# Changing a minibinder against a nuclear transport factor 2 family protein

The target was a nuclear transport factor 2 family protein from the Terrabacteria group, or possibly one domain of it.

Target sequence: MDVVEQIRERTEAMWEVYNSHDADALAAFYEPSYWTTEEEEVRANMRPFRNFGISIRPEETSPPTEIAPGQWEIRQTGHFPLGSVKLVFIWQEFDGVWLLIHTDAE

Its site combined helices, strands and loops into a hydrophobic patch bordered by polar and charged side chains. All structures and binding effects described here were computed rather than measured.

Starting binder, 89 residues: NKEFEDLVRDIVVLVRQPPPPRPFDWEEVSRAFDRVKARAVAARAEAKRELDRLGRPDAHLDLLHGFLTDSIEVLDEQKARHRAIAEAQ

Predicted complex (target, then binder):
Amino acid sequence: MDVVEQIRERTEAMWEVYNSHDADALAAFYEPSYWTTEEEEVRANMRPFRNFGISIRPEETSPPTEIAPGQWEIRQTGHFPLGSVKLVFIWQEFDGVWLLIHTDAE
Amino acid sequence: NKEFEDLVRDIVVLVRQPPPPRPFDWEEVSRAFDRVKARAVAARAEAKRELDRLGRPDAHLDLLHGFLTDSIEVLDEQKARHRAIAEAQ
Repeated sequence: MDVVEQIRERTEAMWEVYNSHDADALAAFYEPSYWTTEEEEVRANMRPFRNFGISIRPEETSPPTEIAPGQWEIRQTGHFPLGSVKLVFIWQEFDGVWLLIHTDAE
Repeated sequence: NKEFEDLVRDIVVLVRQPPPPRPFDWEEVSRAFDRVKARAVAARAEAKRELDRLGRPDAHLDLLHGFLTDSIEVLDEQKARHRAIAEAQ
């Protein structure tokens, strides 16, 4: 399976965990030191979605693209009943596992 | 409507941002949280007025009101967290 499809599959798996509203399980998708810096914001953002049972439905808006050696960016729009957000994810592979090294909402 | 959707997007965007690198302008950060919170409070009040005008439950307005209530709490907590980081320096 090529890297583009690997990134798409990994991103889908991440969204399944996010939409289960399990931040502890979501940590497995993050590079560990990056999770340490992001955890508080991730939990804070997730809380209203968890409390009201809202799932985010991703729509890919830019395909996975290697922006630096071994670092792959995918862009999506996250849709939900109250609106949408534009999202950026950068993945890097560590010991055969794709992990998030950067996320952004805009 | 679009104004509510833009507000919800702006809340998600602001809450996702990590504290700025140090040193940072705490007054500027504080104003950003205050502006988004003021919009959220006003929108929640508008949703409440519409619910009162309808005189019956409305699933979308109830969801918006509840989501904004939680979001206001999150905004207050994240602002306090940013302030604590600024003061720890």

The target's patch included P48, F49, F52, I54, F80, L82 and V85, with E40, E41, N45 and R47 along its border. The binder rested its first and third helices on this surface. Each mutant was made from, and compared with, the best design so far, called the baseline.

1. The first mutant combined E28R in binder helix 2 with H82R in helix 3. Neither old residue had a steady contact with the target. The modelled interface improved, and both changes entered the baseline. R82 formed a salt bridge with target E41, while R28 made no lasting contact. Arginine's reach and positive charge probably suited this acidic edge, although neither change was tested alone.

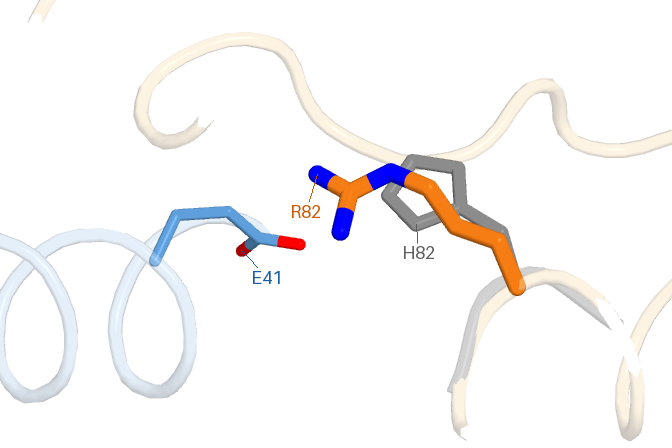
H82R is shown with target E41, with the old side chain in gray, the new one in orange and the target residue in blue. Each close-up shows one of several predicted models, with close polar atoms joined by dashes; only those that persist from model to model count as bonds in the text.

2. V74I enlarged a valine lying against target A44 and P48, while R81N shortened an arginine that touched target E40 and paired with E41. The mutant was predicted to weaken binding greatly and was set aside. It had no reliable pose from which to read contacts. Crowding at position 74 or loss of the salt bridge could have been responsible.

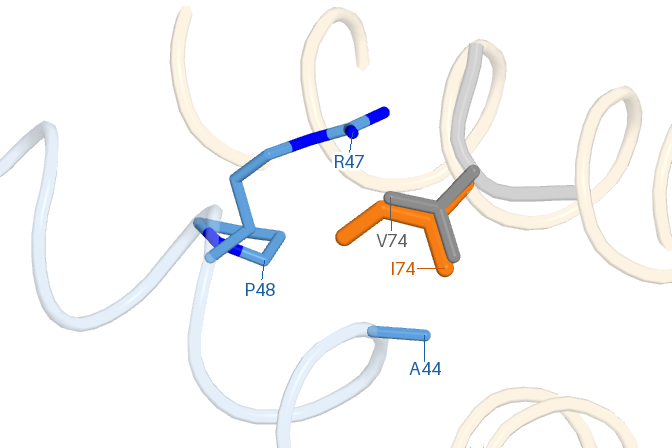
V74I is overlaid on the baseline pose beside target A44, R47 and P48.

3. V12I changed a helix 1 valine that touched target F49 and shared a backbone hydrogen bond with target N45. R81Y replaced the arginine beside target E40 and E41. Predicted affinity was higher, and both changes were carried forward. I12 kept the valine's contacts and also reached target F80, suggesting that its extra carbon filled hydrophobic space. Y81 lay against target E40 without the salt bridge, perhaps affordable because binder R82 also paired with target E41. Either change could have supplied the gain.

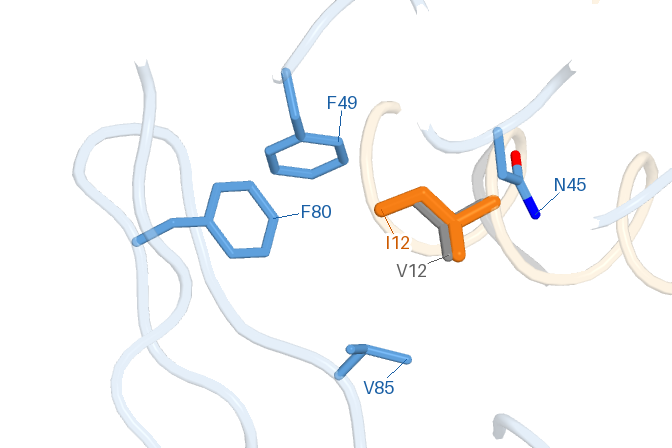
V12I is shown with target N45, F49, F80 and V85.

4. I12A trimmed the isoleucine against target F49 and F80, and E77F replaced the helix 3 glutamate paired with target R47. By the model, this mutant was far less likely to bind, so the baseline stood. No dependable pose emerged. Alanine may have left a cavity, and phenylalanine could not supply glutamate's charge.

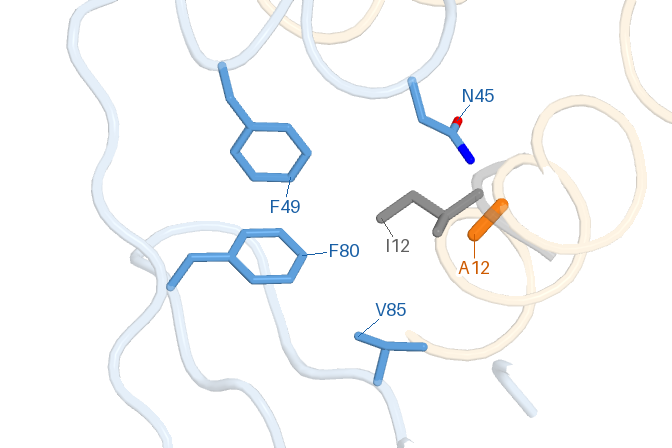
I12A is overlaid on the baseline pose among target N45, F49, F80 and V85.

5. R16F replaced a helix 1 arginine that hydrogen-bonded to target T103 and touched A105. P18Y changed a loop proline that only grazed target T37, E38 and E41. The modelled interface deteriorated sharply, and neither change was kept. The binder adopted a different pose, with F16 against target P48, F49, I54 and F80, and Y18 without a steady partner. The new phenylalanine may have favored the hydrophobic patch at the expense of the earlier arrangement.

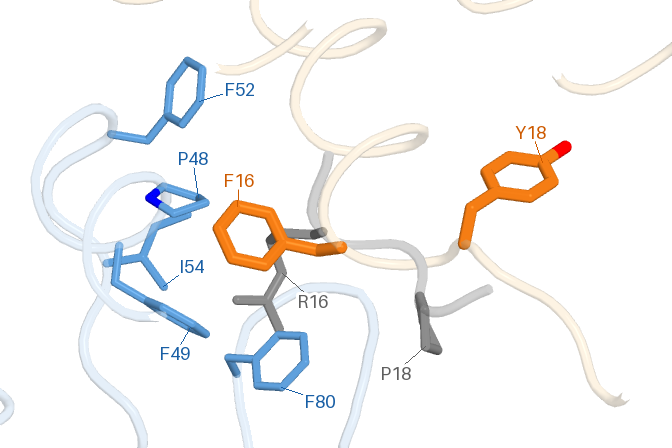
R16F and P18Y are shown with target P48, F49, F52, I54 and F80, with the old binder laid onto the new pose.

6. In helix 3, L63M changed a leucine nestled against target F52, I54 and L82, while E77D shortened the partner of target R47. Predicted affinity was much lower, and the baseline was retained. The binder could not be placed with confidence. Flexible methionine may have fitted less snugly, or aspartate may have fallen short of the arginine despite keeping the charge.

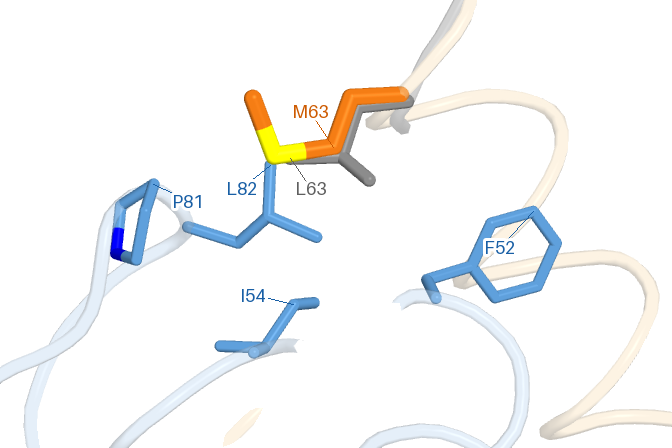
L63M is overlaid on the baseline pose near target F52, I54, P81 and L82.

7. L63S altered the same leucine on the hydrophobic patch. D70A removed a helix 3 aspartate that touched target P48 and F52 and hydrogen-bonded to N51. The pair was predicted to weaken binding severely and was dropped. The pose was uncertain, but both smaller side chains plausibly gave up packing, and alanine could not replace the hydrogen bond.

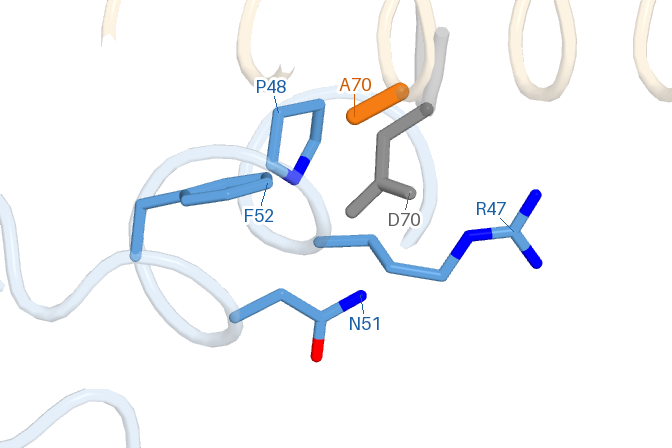
D70A is superimposed on the baseline pose with target R47, P48, N51 and F52.

8. R16H changed the arginine at target T103 and A105, and L63Y the leucine at target F52, I54 and L82. Binding became far less likely in the model, leaving the baseline in place. No convincing pose was found. Histidine may have lacked arginine's reach, while tyrosine may have been too bulky for leucine's space.

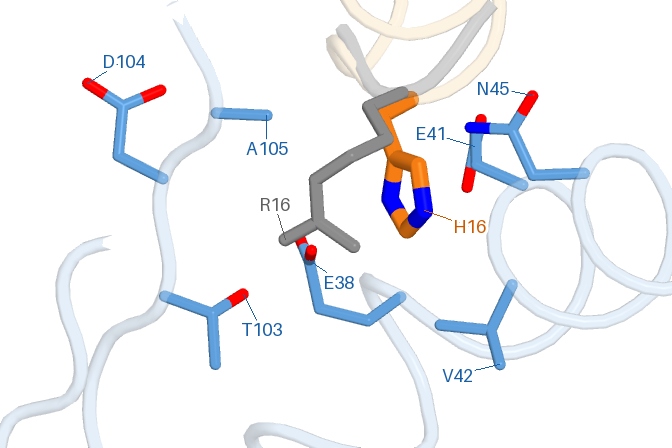
R16H is overlaid on the baseline pose with target E38, E41, V42, N45, T103, D104 and A105.

9. V15H replaced a helix 1 valine against target N45, and H60F a helix 3 histidine that brushed target P81 and L82. The modelled interface deteriorated greatly, and the mutant was discarded. H15 still touched target N45, and F60 settled against target L82. Binder R16 gained a salt bridge to target E41 and packing against T103, and binder L63 reached target P81. However, binder I12 lost its backbone hydrogen bond with target N45. The larger H15 may have disturbed that bond, but the contacts did not fully explain so large a decline.

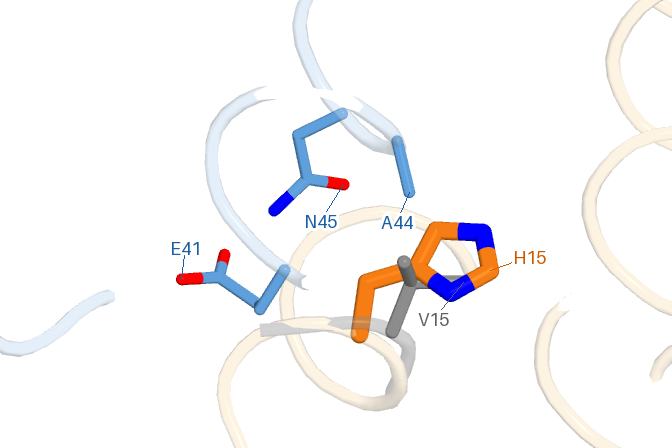
V15H is shown beside target E41, A44 and N45.

10. E5N changed a helix 1 glutamate resting on target G83, and R82Q neutralized the arginine paired with target E41. Predicted affinity fell steeply, so the baseline stayed. The mutant had no trustworthy pose. Losing the salt bridge was a plausible cause, consistent with the first mutant, though E5N could also have contributed.

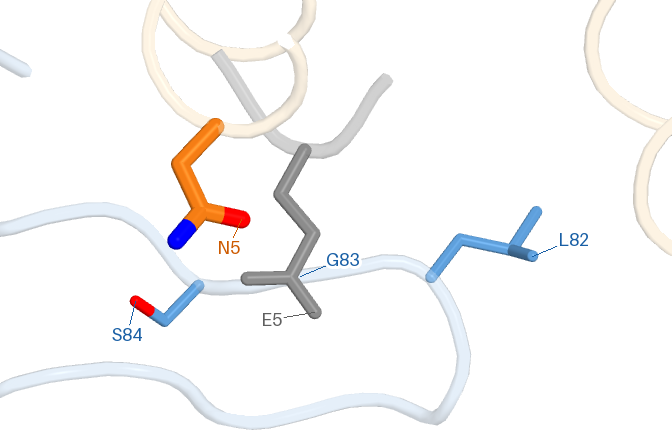
E5N is overlaid on the baseline pose beside target L82, G83 and S84.

11. R9Y replaced a helix 1 arginine lying along target V85 and E106. F67L shrank the helix 3 phenylalanine that met target P48, F49, I54 and L82. Together they were predicted to weaken binding greatly, and neither was retained. Placement of the binder was uncertain. Leucine probably covered less of the patch than the ring had, and tyrosine removed a positive charge near an acidic residue.

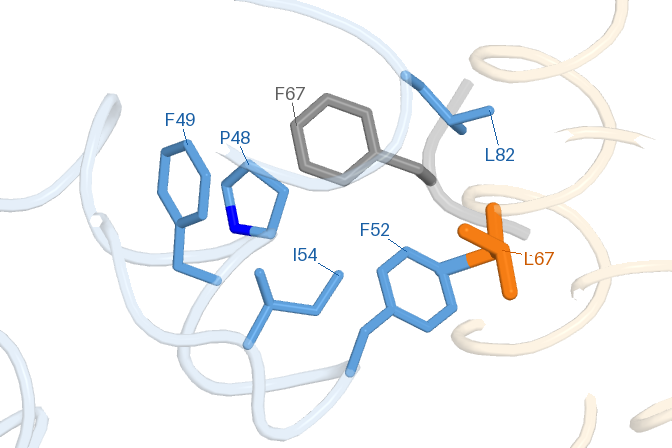
F67L is shown among target P48, F49, F52, I54 and L82.

12. R16N shortened the arginine bonded to target T103, while E77Q removed the charge facing target R47. This mutant was much less likely to bind, by the model, and was not kept. It yielded no reliable pose. Both amides remained polar, suggesting that polarity could not substitute for length or charge at one or both positions.

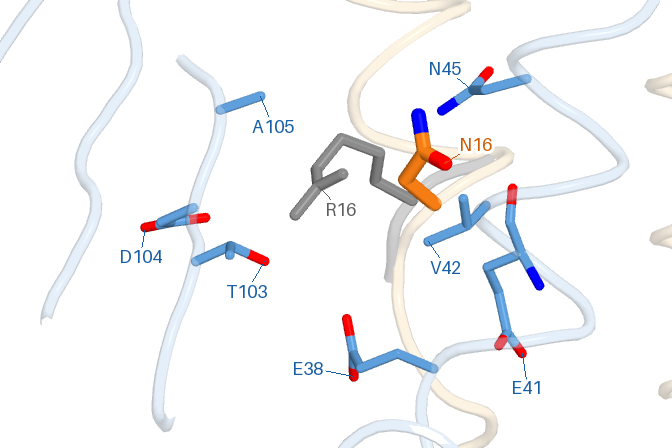
R16N is superimposed on the baseline pose with target E38, E41, V42, N45, T103, D104 and A105.

13. E5K and E73K reversed the charges of a glutamate against target G83 and a helix 3 glutamate that skimmed target R47. Predicted affinity was far lower, and the baseline held. The pose was unresolved. K73 might have repelled target R47, but the modest original contacts offered little explanation.

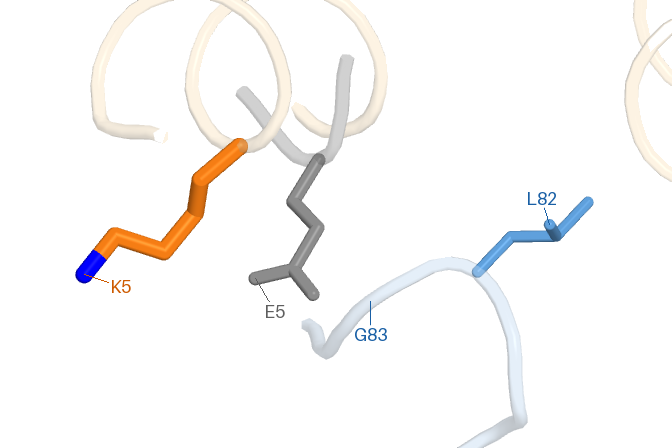
E5K is overlaid on the baseline pose next to target L82 and G83.

14. I12R replaced the isoleucine against target F49 and F80, and E73D shortened the glutamate near target R47. The modelled interface deteriorated severely, and both changes were dropped. No pose could be trusted. A long, charged arginine among aromatic rings seemed the likelier problem, although its effect was not isolated.

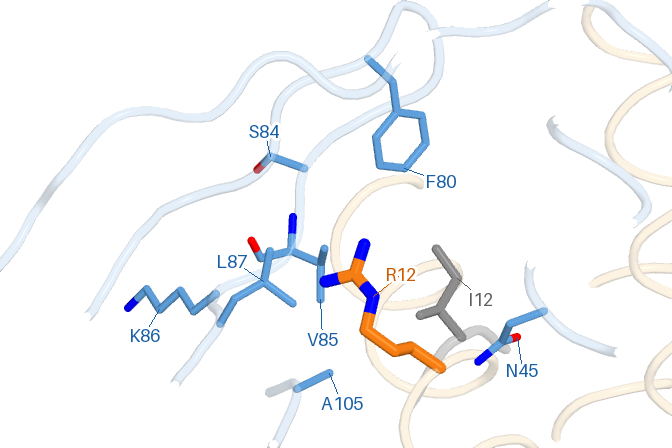
I12R is overlaid on the baseline pose with target N45, F80, S84, V85, K86, L87 and A105.

15. I12L moved the branch point of the side chain facing target F49 and F80, while V74I added a carbon against target A44 and P48. Computed affinity was much lower, leaving the baseline unchanged. The binder had no well-defined placement. Both changes preserved hydrophobicity, so shape probably mattered. V74I had also appeared in the second mutant, making it a suspect without establishing it as the cause.

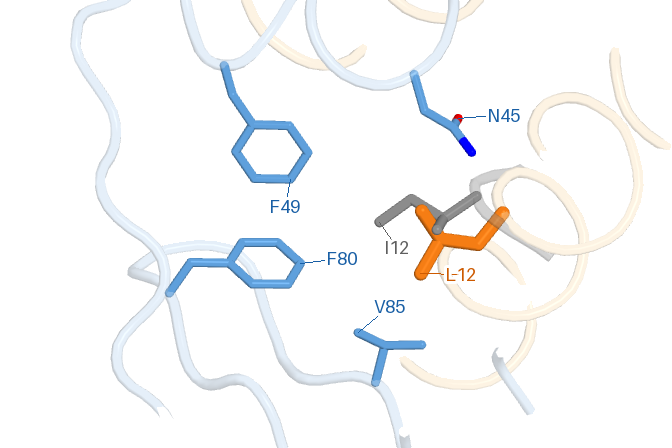
I12L is superimposed on the baseline pose among target N45, F49, F80 and V85.

16. E5L changed the glutamate at target G83, and L63E the leucine against target F52, I54 and L82. The model made this mutant far less likely to bind, and it was set aside. It lacked a dependable pose. Burying a negative charge against the hydrophobic patch was probably costly, while the contribution of E5L remained unknown.

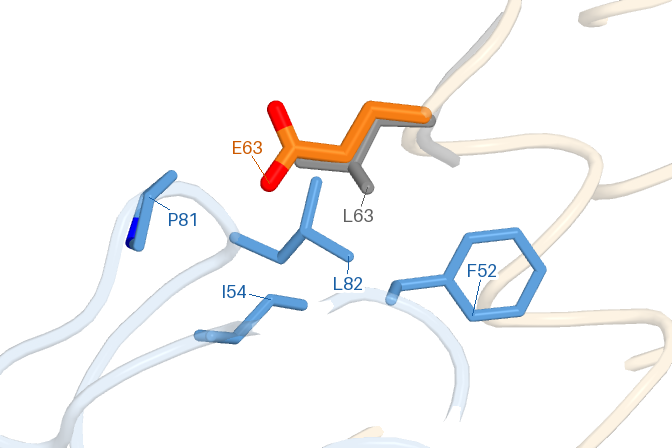
L63E is overlaid on the baseline pose beside target F52, I54, P81 and L82.

The best design overall was the third mutant, carrying V12I, E28R, R81Y and H82R. Its predicted affinity was higher than the starting binder's, and its interface was modelled with confidence.

Final binder: NKEFEDLVRDIIVLVRQPPPPRPFDWERVSRAFDRVKARAVAARAEAKRELDRLGRPDAHLDLLHGFLTDSIEVLDEQKAYRRAIAEAQ

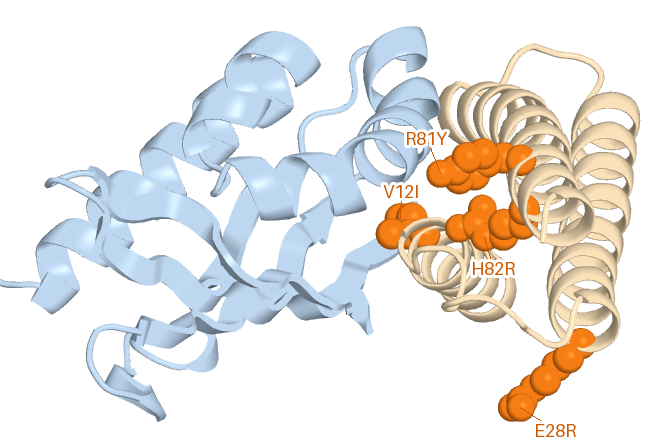
The final complex is shown with the target in pale blue, the binder in pale orange and the side chains changed from the start as orange spheres.

The predictions favored closely fitted hydrophobic side chains at the center of the interface. Binder helix 1 placed V8 against target F80, and I12 against target F49 and F80. Helix 3 covered the rest of the patch with the leucines L63 and L64 and the aromatic F67, while its compact V74 met target A44 and P48.

Around that center, the predictions favored polar partners of suitable length and charge: binder R16 for target T103, D70 for target N51, E77 for target R47, and R82 for target E41. The best design also kept the backbone hydrogen bond between binder I12 and target N45, and accommodated tyrosine at position 81.

Because changes came in pairs, individual preferences remained inferences. The predictions argued against charged or very small residues at binder positions 12 and 63, extra bulk at 15 and 74, a smaller side chain at 67, and shortening or neutralizing the polar partners. Even pairs of conservative swaps fared poorly, suggesting that this target wanted matching shape as well as matching chemistry.